The target is (R)-specific enoyl-CoA hydratase.

Target sequence: MSAQSLEVGQKARLSKRFGAAEVAAFAALSEDFNPLHLDPAFAATTAFERPIVHGMLLASLFSGLLGQQLPGKGSIYLGQSLSFKLPVFVGDEVTAEVEVTALREDKPIATLTTRIFTQGGALAVTGEAVVKLP

Starting minibinder sequence: DEALKALFERAKREFRGVDLVQQGLEARALLIRMYEEAFGREADEEDKRVVRDMLIGVMYLDDPEEFLEYRRIKARQ

Predicted structure:
Amino acid sequence: MSAQSLEVGQKARLSKRFGAAEVAAFAALSEDFNPLHLDPAFAATTAFERPIVHGMLLASLFSGLLGQQLPGKGSIYLGQSLSFKLPVFVGDEVTAEVEVTALREDKPIATLTTRIFTQGGALAVTGEAVVKLP
Amino acid sequence: DEALKALFERAKREFRGVDLVQQGLEARALLIRMYEEAFGREADEEDKRVVRDMLIGVMYLDDPEEFLEYRRIKARQ
């Protein structure tokens, strides 16, 4: 049965491209219309030179990984820490990764590292999730 | 490598407290001049990409070694 027998060290990954359409949709959902994400002419005047993806949109991939893959369906998201280490440019593909780092013996609770890598493999987002297992 | 680390450290000092979102064009122009002075040549398009990466590094990274690693990863693209 237990496809949900978790082990420390288990990983899951998801790759996704966030283009202008995805970023605009997230802006509408989040109310974050900062032109740094949406306006190429504005971004061109900044040190970034091109629009960057919302940090919280990048982190949303962890929700997909945790809820669909590892631990998977029925998981309850209890906590999340985030550090934004590098920007991701609109149009670039990223890879999100989660890894089980701890399993509590007294409760059905797992701790996972959560990371986003840029298209070239640089660490853009790092953090830790706590989830209740199904 | 050593020259890039030294320039990164200088850039961290020069842009301390500077709003690189609002003053990005001015900061880029200044860092290009600093780069040209440090390397003794006019910046070509690759040099300007290094400068862009350095401004990003100034915003996000504390350590020159982190900047060099970021550069190495970018160069593989």

Every structure and binding outcome described here is a computational prediction, not a measurement.

Does replacing M with R at position 59 impair binding to the target? Yes, predicted binding is severely impaired. In the binder's third helix, M59 rests against target F48, whereas arginine finds no lasting partner, and binder I56 loses target F89. A charged group probably suits this aromatic patch poorly. The starting design remains the current lead.

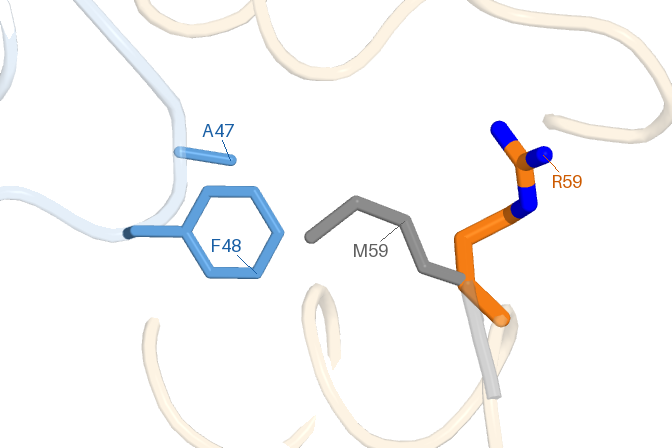
M to R at position 59 near target A47 and F48, with the old side chain gray, the new one orange and target residues blue. These views use one predicted model apiece and draw its polar contacts as dashes; the description keeps to bonds found in a majority of the models.

What does Q to N at position 23 do to complex formation? It is predicted to leave it unaffected. Neither amide, in the binder's second helix, makes steady contact with the target, so the current lead stays.

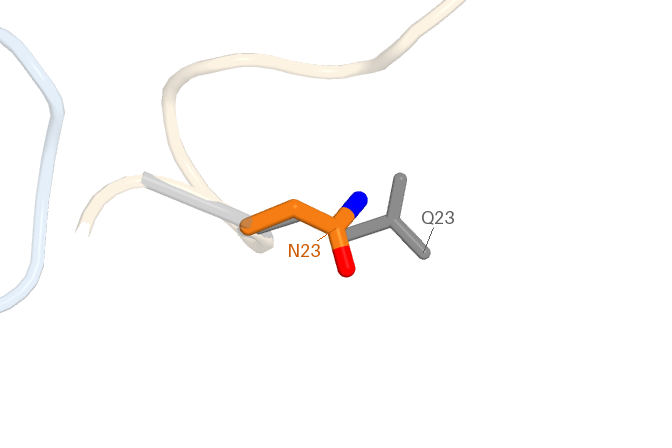
Q to N at position 23, with no target residue close enough to show.

If we replace Q with N at position 77, do we lose affinity? No, predicted affinity is kept. The binder's last residue lies against target G120 either way, so the shorter amide seems to serve equally well. It is not carried forward.

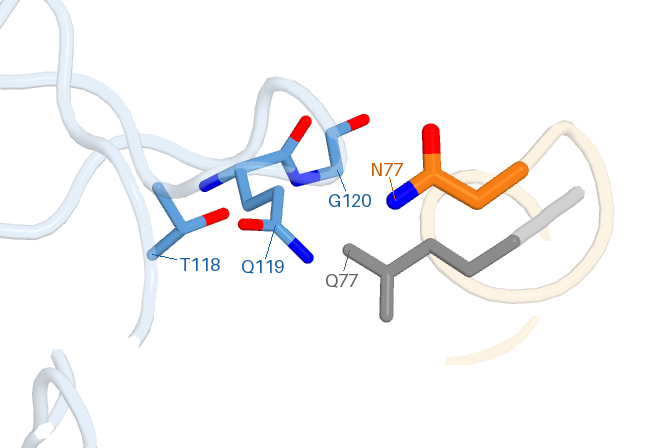
Q to N at position 77, beside target T118, Q119 and G120.

Is the design with R to M at position 28 worth pursuing? No, it is predicted to bind far worse. R28, in the binder's second helix, forms a salt bridge with target E49 that neutral methionine cannot make. Binder R52 takes up that pairing, but binder L20 and L25 lose their backbone hydrogen bonds to target A47 and T45. The arginine may hold this whole stretch in place.

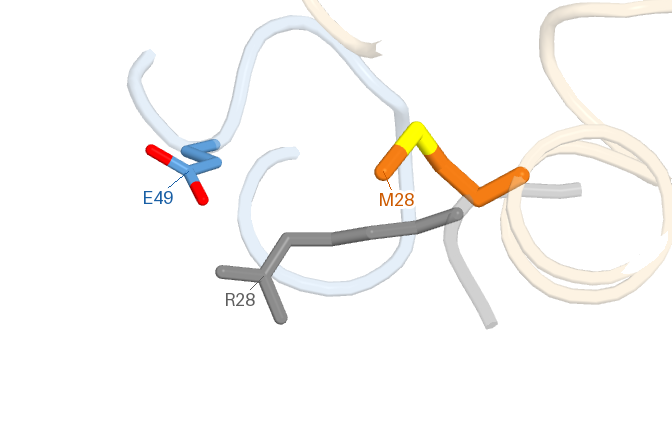
R to M at position 28, beside target E49.

Is binding lower or higher after Q to E at position 77? Higher, the prediction says. Glutamine only leans on target G120, while glutamate also reaches Q119 and hydrogen-bonds to T118 and the G120 backbone. These bonds plausibly secure the binder's tail, although binder V21 loses target T46. This design becomes the current lead.

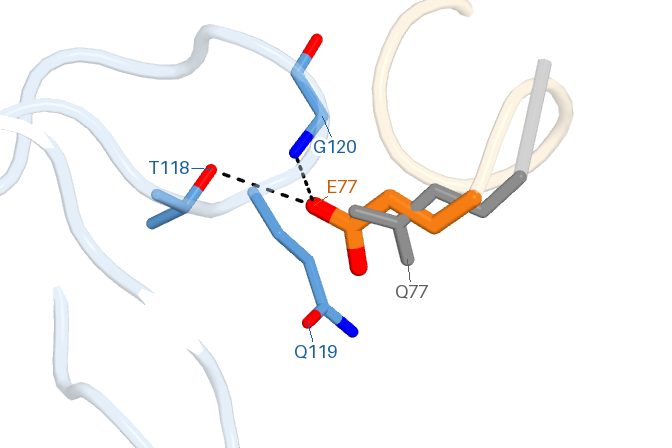
Q to E at position 77, beside target T118, Q119 and G120.

Does E to A at position 77 impair binding? Yes, modelled binding weakens. Alanine only grazes target Q119 and G120, and its methyl group cannot form glutamate's hydrogen bonds. The site appears to favor a longer, polar side chain, and E77 stays.

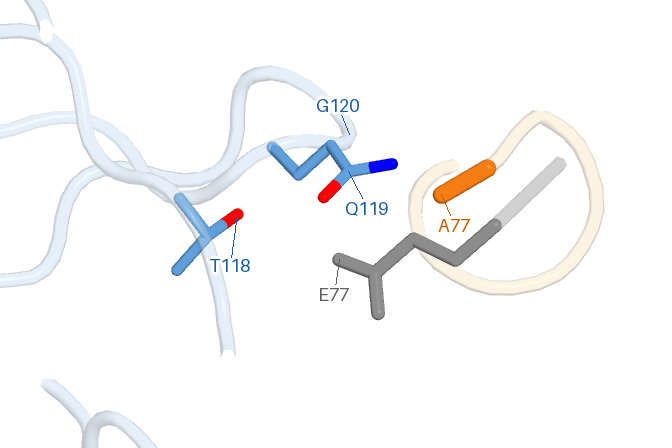
E to A at position 77, beside target T118, Q119 and G120.

How does L to W at position 20 affect complex formation? The complex is predicted to be less favored. This binder loop residue keeps its backbone hydrogen bond to target A47, and the new ring lies against that alanine. Binder L55 loses A47, however, and binder I56 trades target F89 for F48. The bulky ring may crowd its neighbors, and L20 is retained.

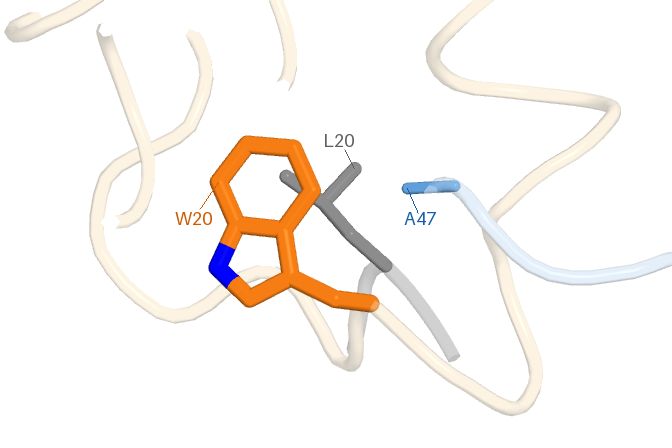
L to W at position 20, beside target A47.

If we replace I with L at position 73, do we lose affinity? No, we are predicted to gain it. In the binder's fourth helix, leucine keeps isoleucine's contact with target G120 and A122 but gives up G121, and binder E77 loses its hydrogen bond to target T118. The contacts do not explain the gain, though leucine generally suits a helix better. This design, with L73 and E77, is now the current lead.

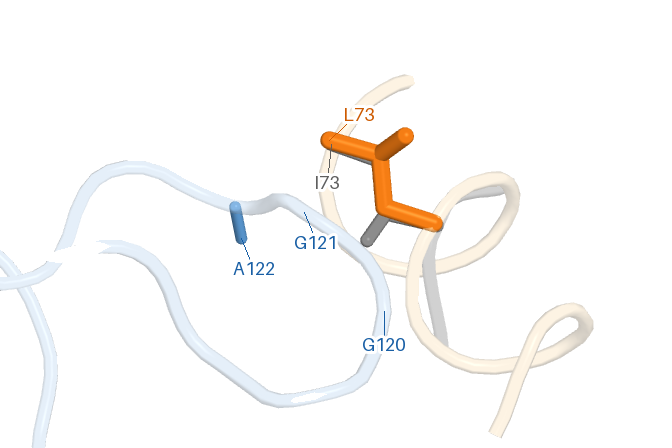
I to L at position 73, beside target G120, G121 and A122.

Is the design with L to Q at position 55 worth pursuing? No, its computed binding is much weaker. Both residues touch target A47 from the binder's third helix, but an amide is probably a poor match for a methyl group. Nearby, binder L25 loses its backbone bond to target T45, and binder R28 shifts its hydrogen bonds from the target backbone at A44 and T46 to A47.

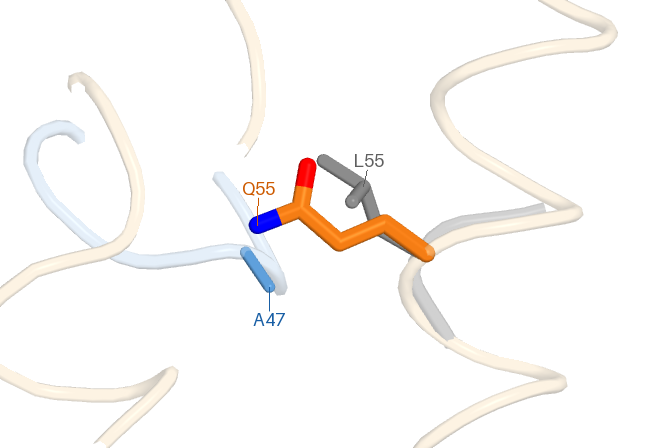
L to Q at position 55, beside target A47.

Is binding lower or higher after R to Y at position 52? Much lower, as modelled. R52, in the binder's third helix, lies against target E49. Tyrosine keeps that contact, adds target F48 and F89, and hydrogen-bonds to the F48 backbone, while binder I56 swaps F89 for F48. More contacts need not mean a better design: losing the positive charge near E49, or displacing I56, may cost more.

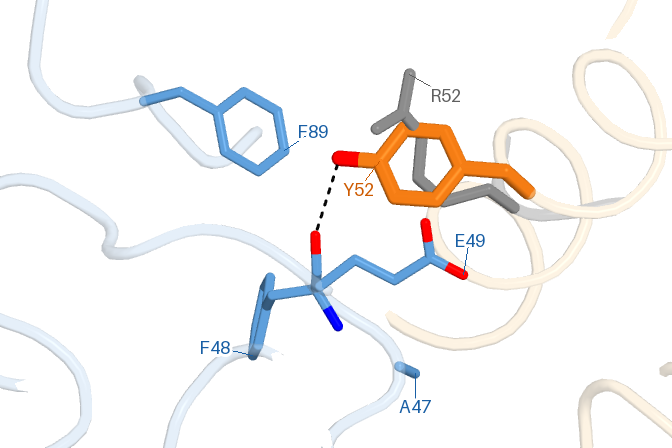
R to Y at position 52, beside target A47, F48, E49 and F89.

Does A to R at position 6 impair binding? No, predicted binding is left intact. Neither residue engages the target from the binder's first helix, so the added charge has no partner there. The current lead keeps A6.

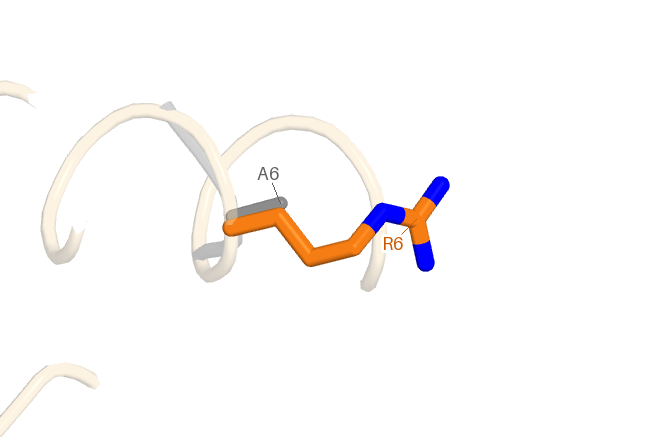
A to R at position 6, with no target residue close enough to show.

What does Q to N at position 23 do to complex formation, now that the current lead carries L73 and E77? Again, essentially no effect is predicted. Both amides still lack a steady target contact, and Q23 stays.

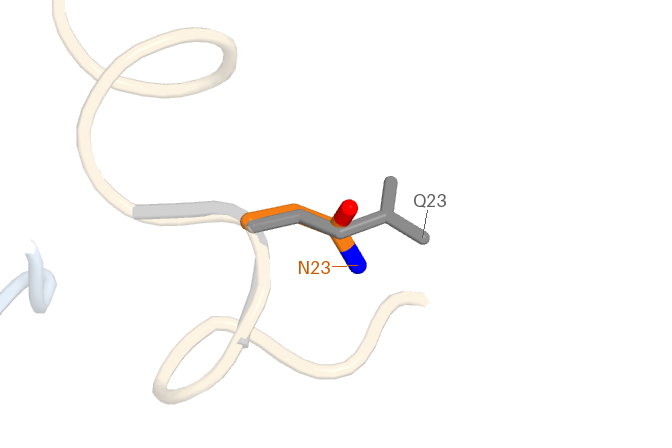
Q to N at position 23 in the later design, with no target residue close enough to show.

If we replace M with T at position 59, do we lose affinity? Yes, predicted affinity falls sharply. Threonine loses methionine's contact with target F48. Binder L20 and I56 now touch that ring, but I56 leaves target F89 and binder L25 loses its backbone bond to target T45. Together with the arginine design, this suggests that position 59 needs both reach and nonpolar character.

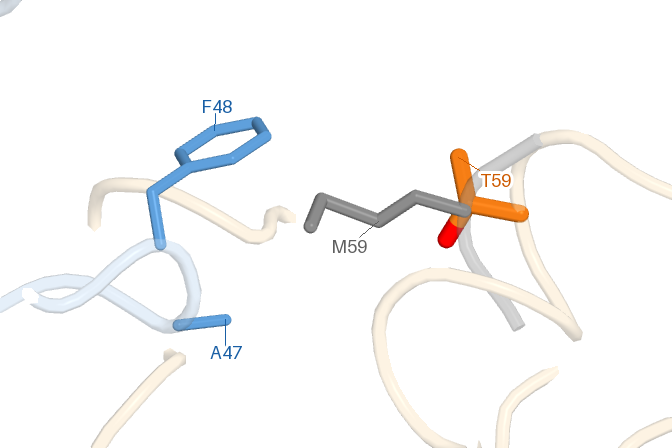
M to T at position 59, beside target A47 and F48.

Is the design with R to A at position 16 worth pursuing? Not for binding, which is predicted to be about the same. This binder loop position has no consistent target contact with either residue. Unlike R28, this arginine seems dispensable, though the current lead retains it.

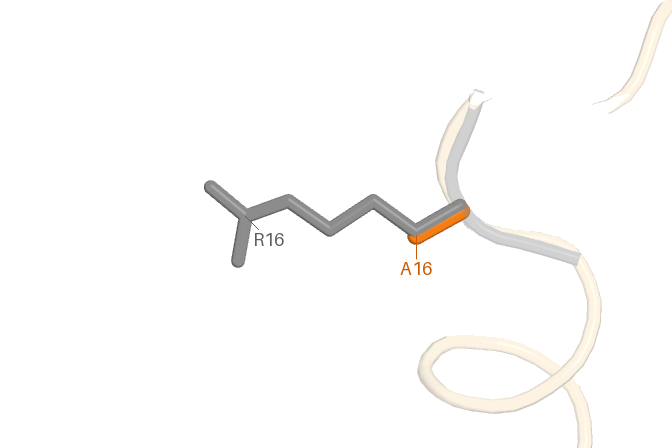
R to A at position 16, with no target residue close enough to show.

Is binding lower or higher after E to I at position 77? It is predicted to be far lower. Isoleucine still touches target Q119 and G120, and it removes a negative charge that sits near target D92 in the current lead. The contacts therefore leave the drop unexplained, although alanine's result also points to a preference for polarity at this chain end.

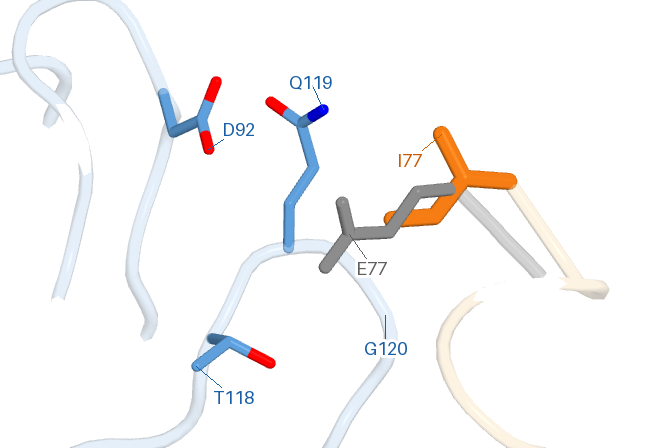
E to I at position 77, beside target D92, T118, Q119 and G120.

Does L to I at position 25 impair binding? No, computed binding holds steady. From the binder's second helix, both residues nestle against target T45 and make the same backbone hydrogen bond to it. The change in branching seems to matter little, and L25 stays.

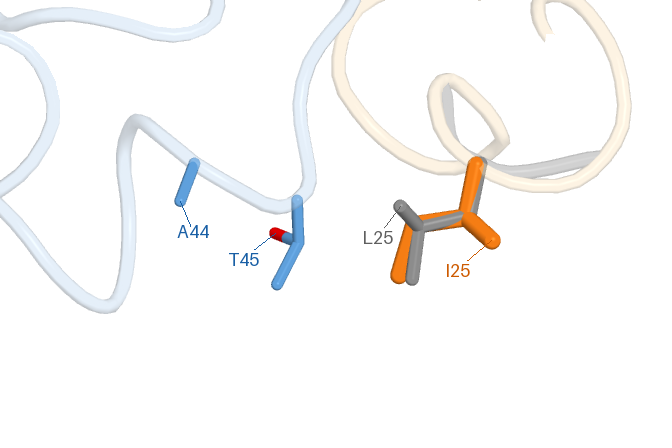
L to I at position 25, beside target A44 and T45.

How does L to F at position 73 affect complex formation? The prediction is essentially unchanged. Phenylalanine covers target G121 as well as G120 and A122. These small residues apparently leave room for a ring without rewarding it, so the current lead keeps L73.

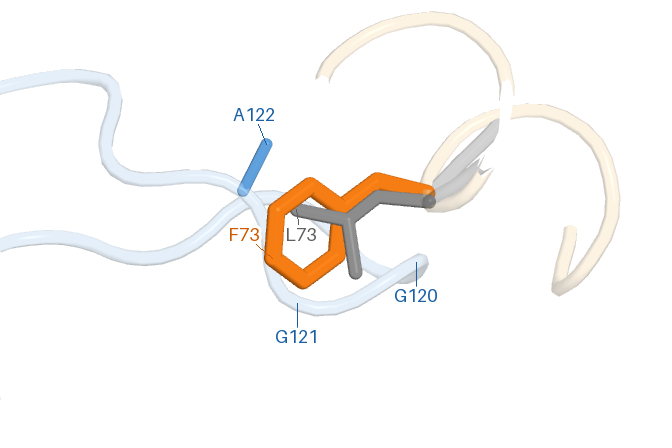
L to F at position 73, beside target G120, G121 and A122.

If we replace Y with Q at position 60, do we lose affinity? Yes, a large loss is predicted. Y60, in the binder's third helix, spreads across target F48, K85, L86 and P87. Glutamine exchanges that packing for a hydrogen bond to the K85 backbone, probably too little to make up for the ring's broad nonpolar face.

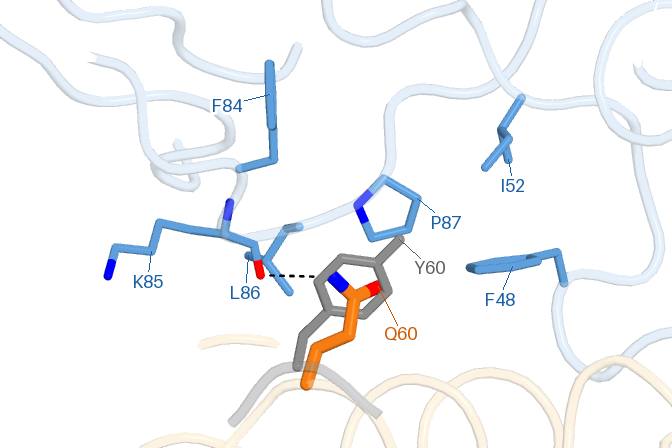
Y to Q at position 60, beside target F48, I52, F84, K85, L86 and P87.

Is the design with V to T at position 21 worth pursuing? No, it is expected to bind worse. Valine in this binder loop touches target F42, whereas threonine touches T46 instead. The two are similar in shape, so exchanging a methyl for a hydroxyl likely spoils the nonpolar contact with the ring.

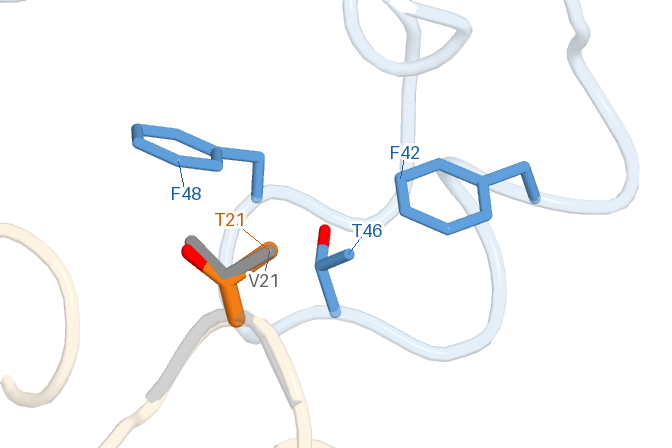
V to T at position 21, beside target F42, T46 and F48.

The best design overall carries Q to E at position 77 and I to L at position 73, and is predicted to bind far better than the starting design, with a confidently modelled interface.

Final sequence: DEALKALFERAKREFRGVDLVQQGLEARALLIRMYEEAFGREADEEDKRVVRDMLIGVMYLDDPEEFLEYRRLKARE

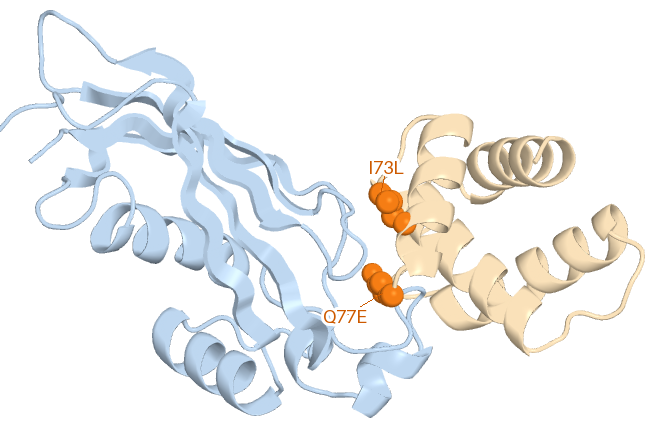
The final complex, with the target pale blue, the binder pale orange and the side chains that differ from the start as orange spheres.

What does this target want from a binder? The predictions favor nonpolar packing around target F42, A47, F48 and P87, supplied by binder V21, L55, M59 and the aromatic Y60. Binder I56 and Y70 add to this surface, though neither is varied here. Beside it, the predictions favor arginines at binder positions 28 and 52 near target E49, and backbone hydrogen bonds from binder positions 20 and 25 to target A47 and T45. At the target's loop from T118 to A122, they favor leucine or phenylalanine at binder position 73 and glutamate at 77.

The replacements tried at binder positions 6, 16, 23 and 25 make little predicted difference. The predictions argue against polar or charged replacements in the nonpolar patch, tryptophan at position 20, loss of either interface arginine at 28 or 52, and a nonpolar residue at 77, even when such a replacement brings new contacts.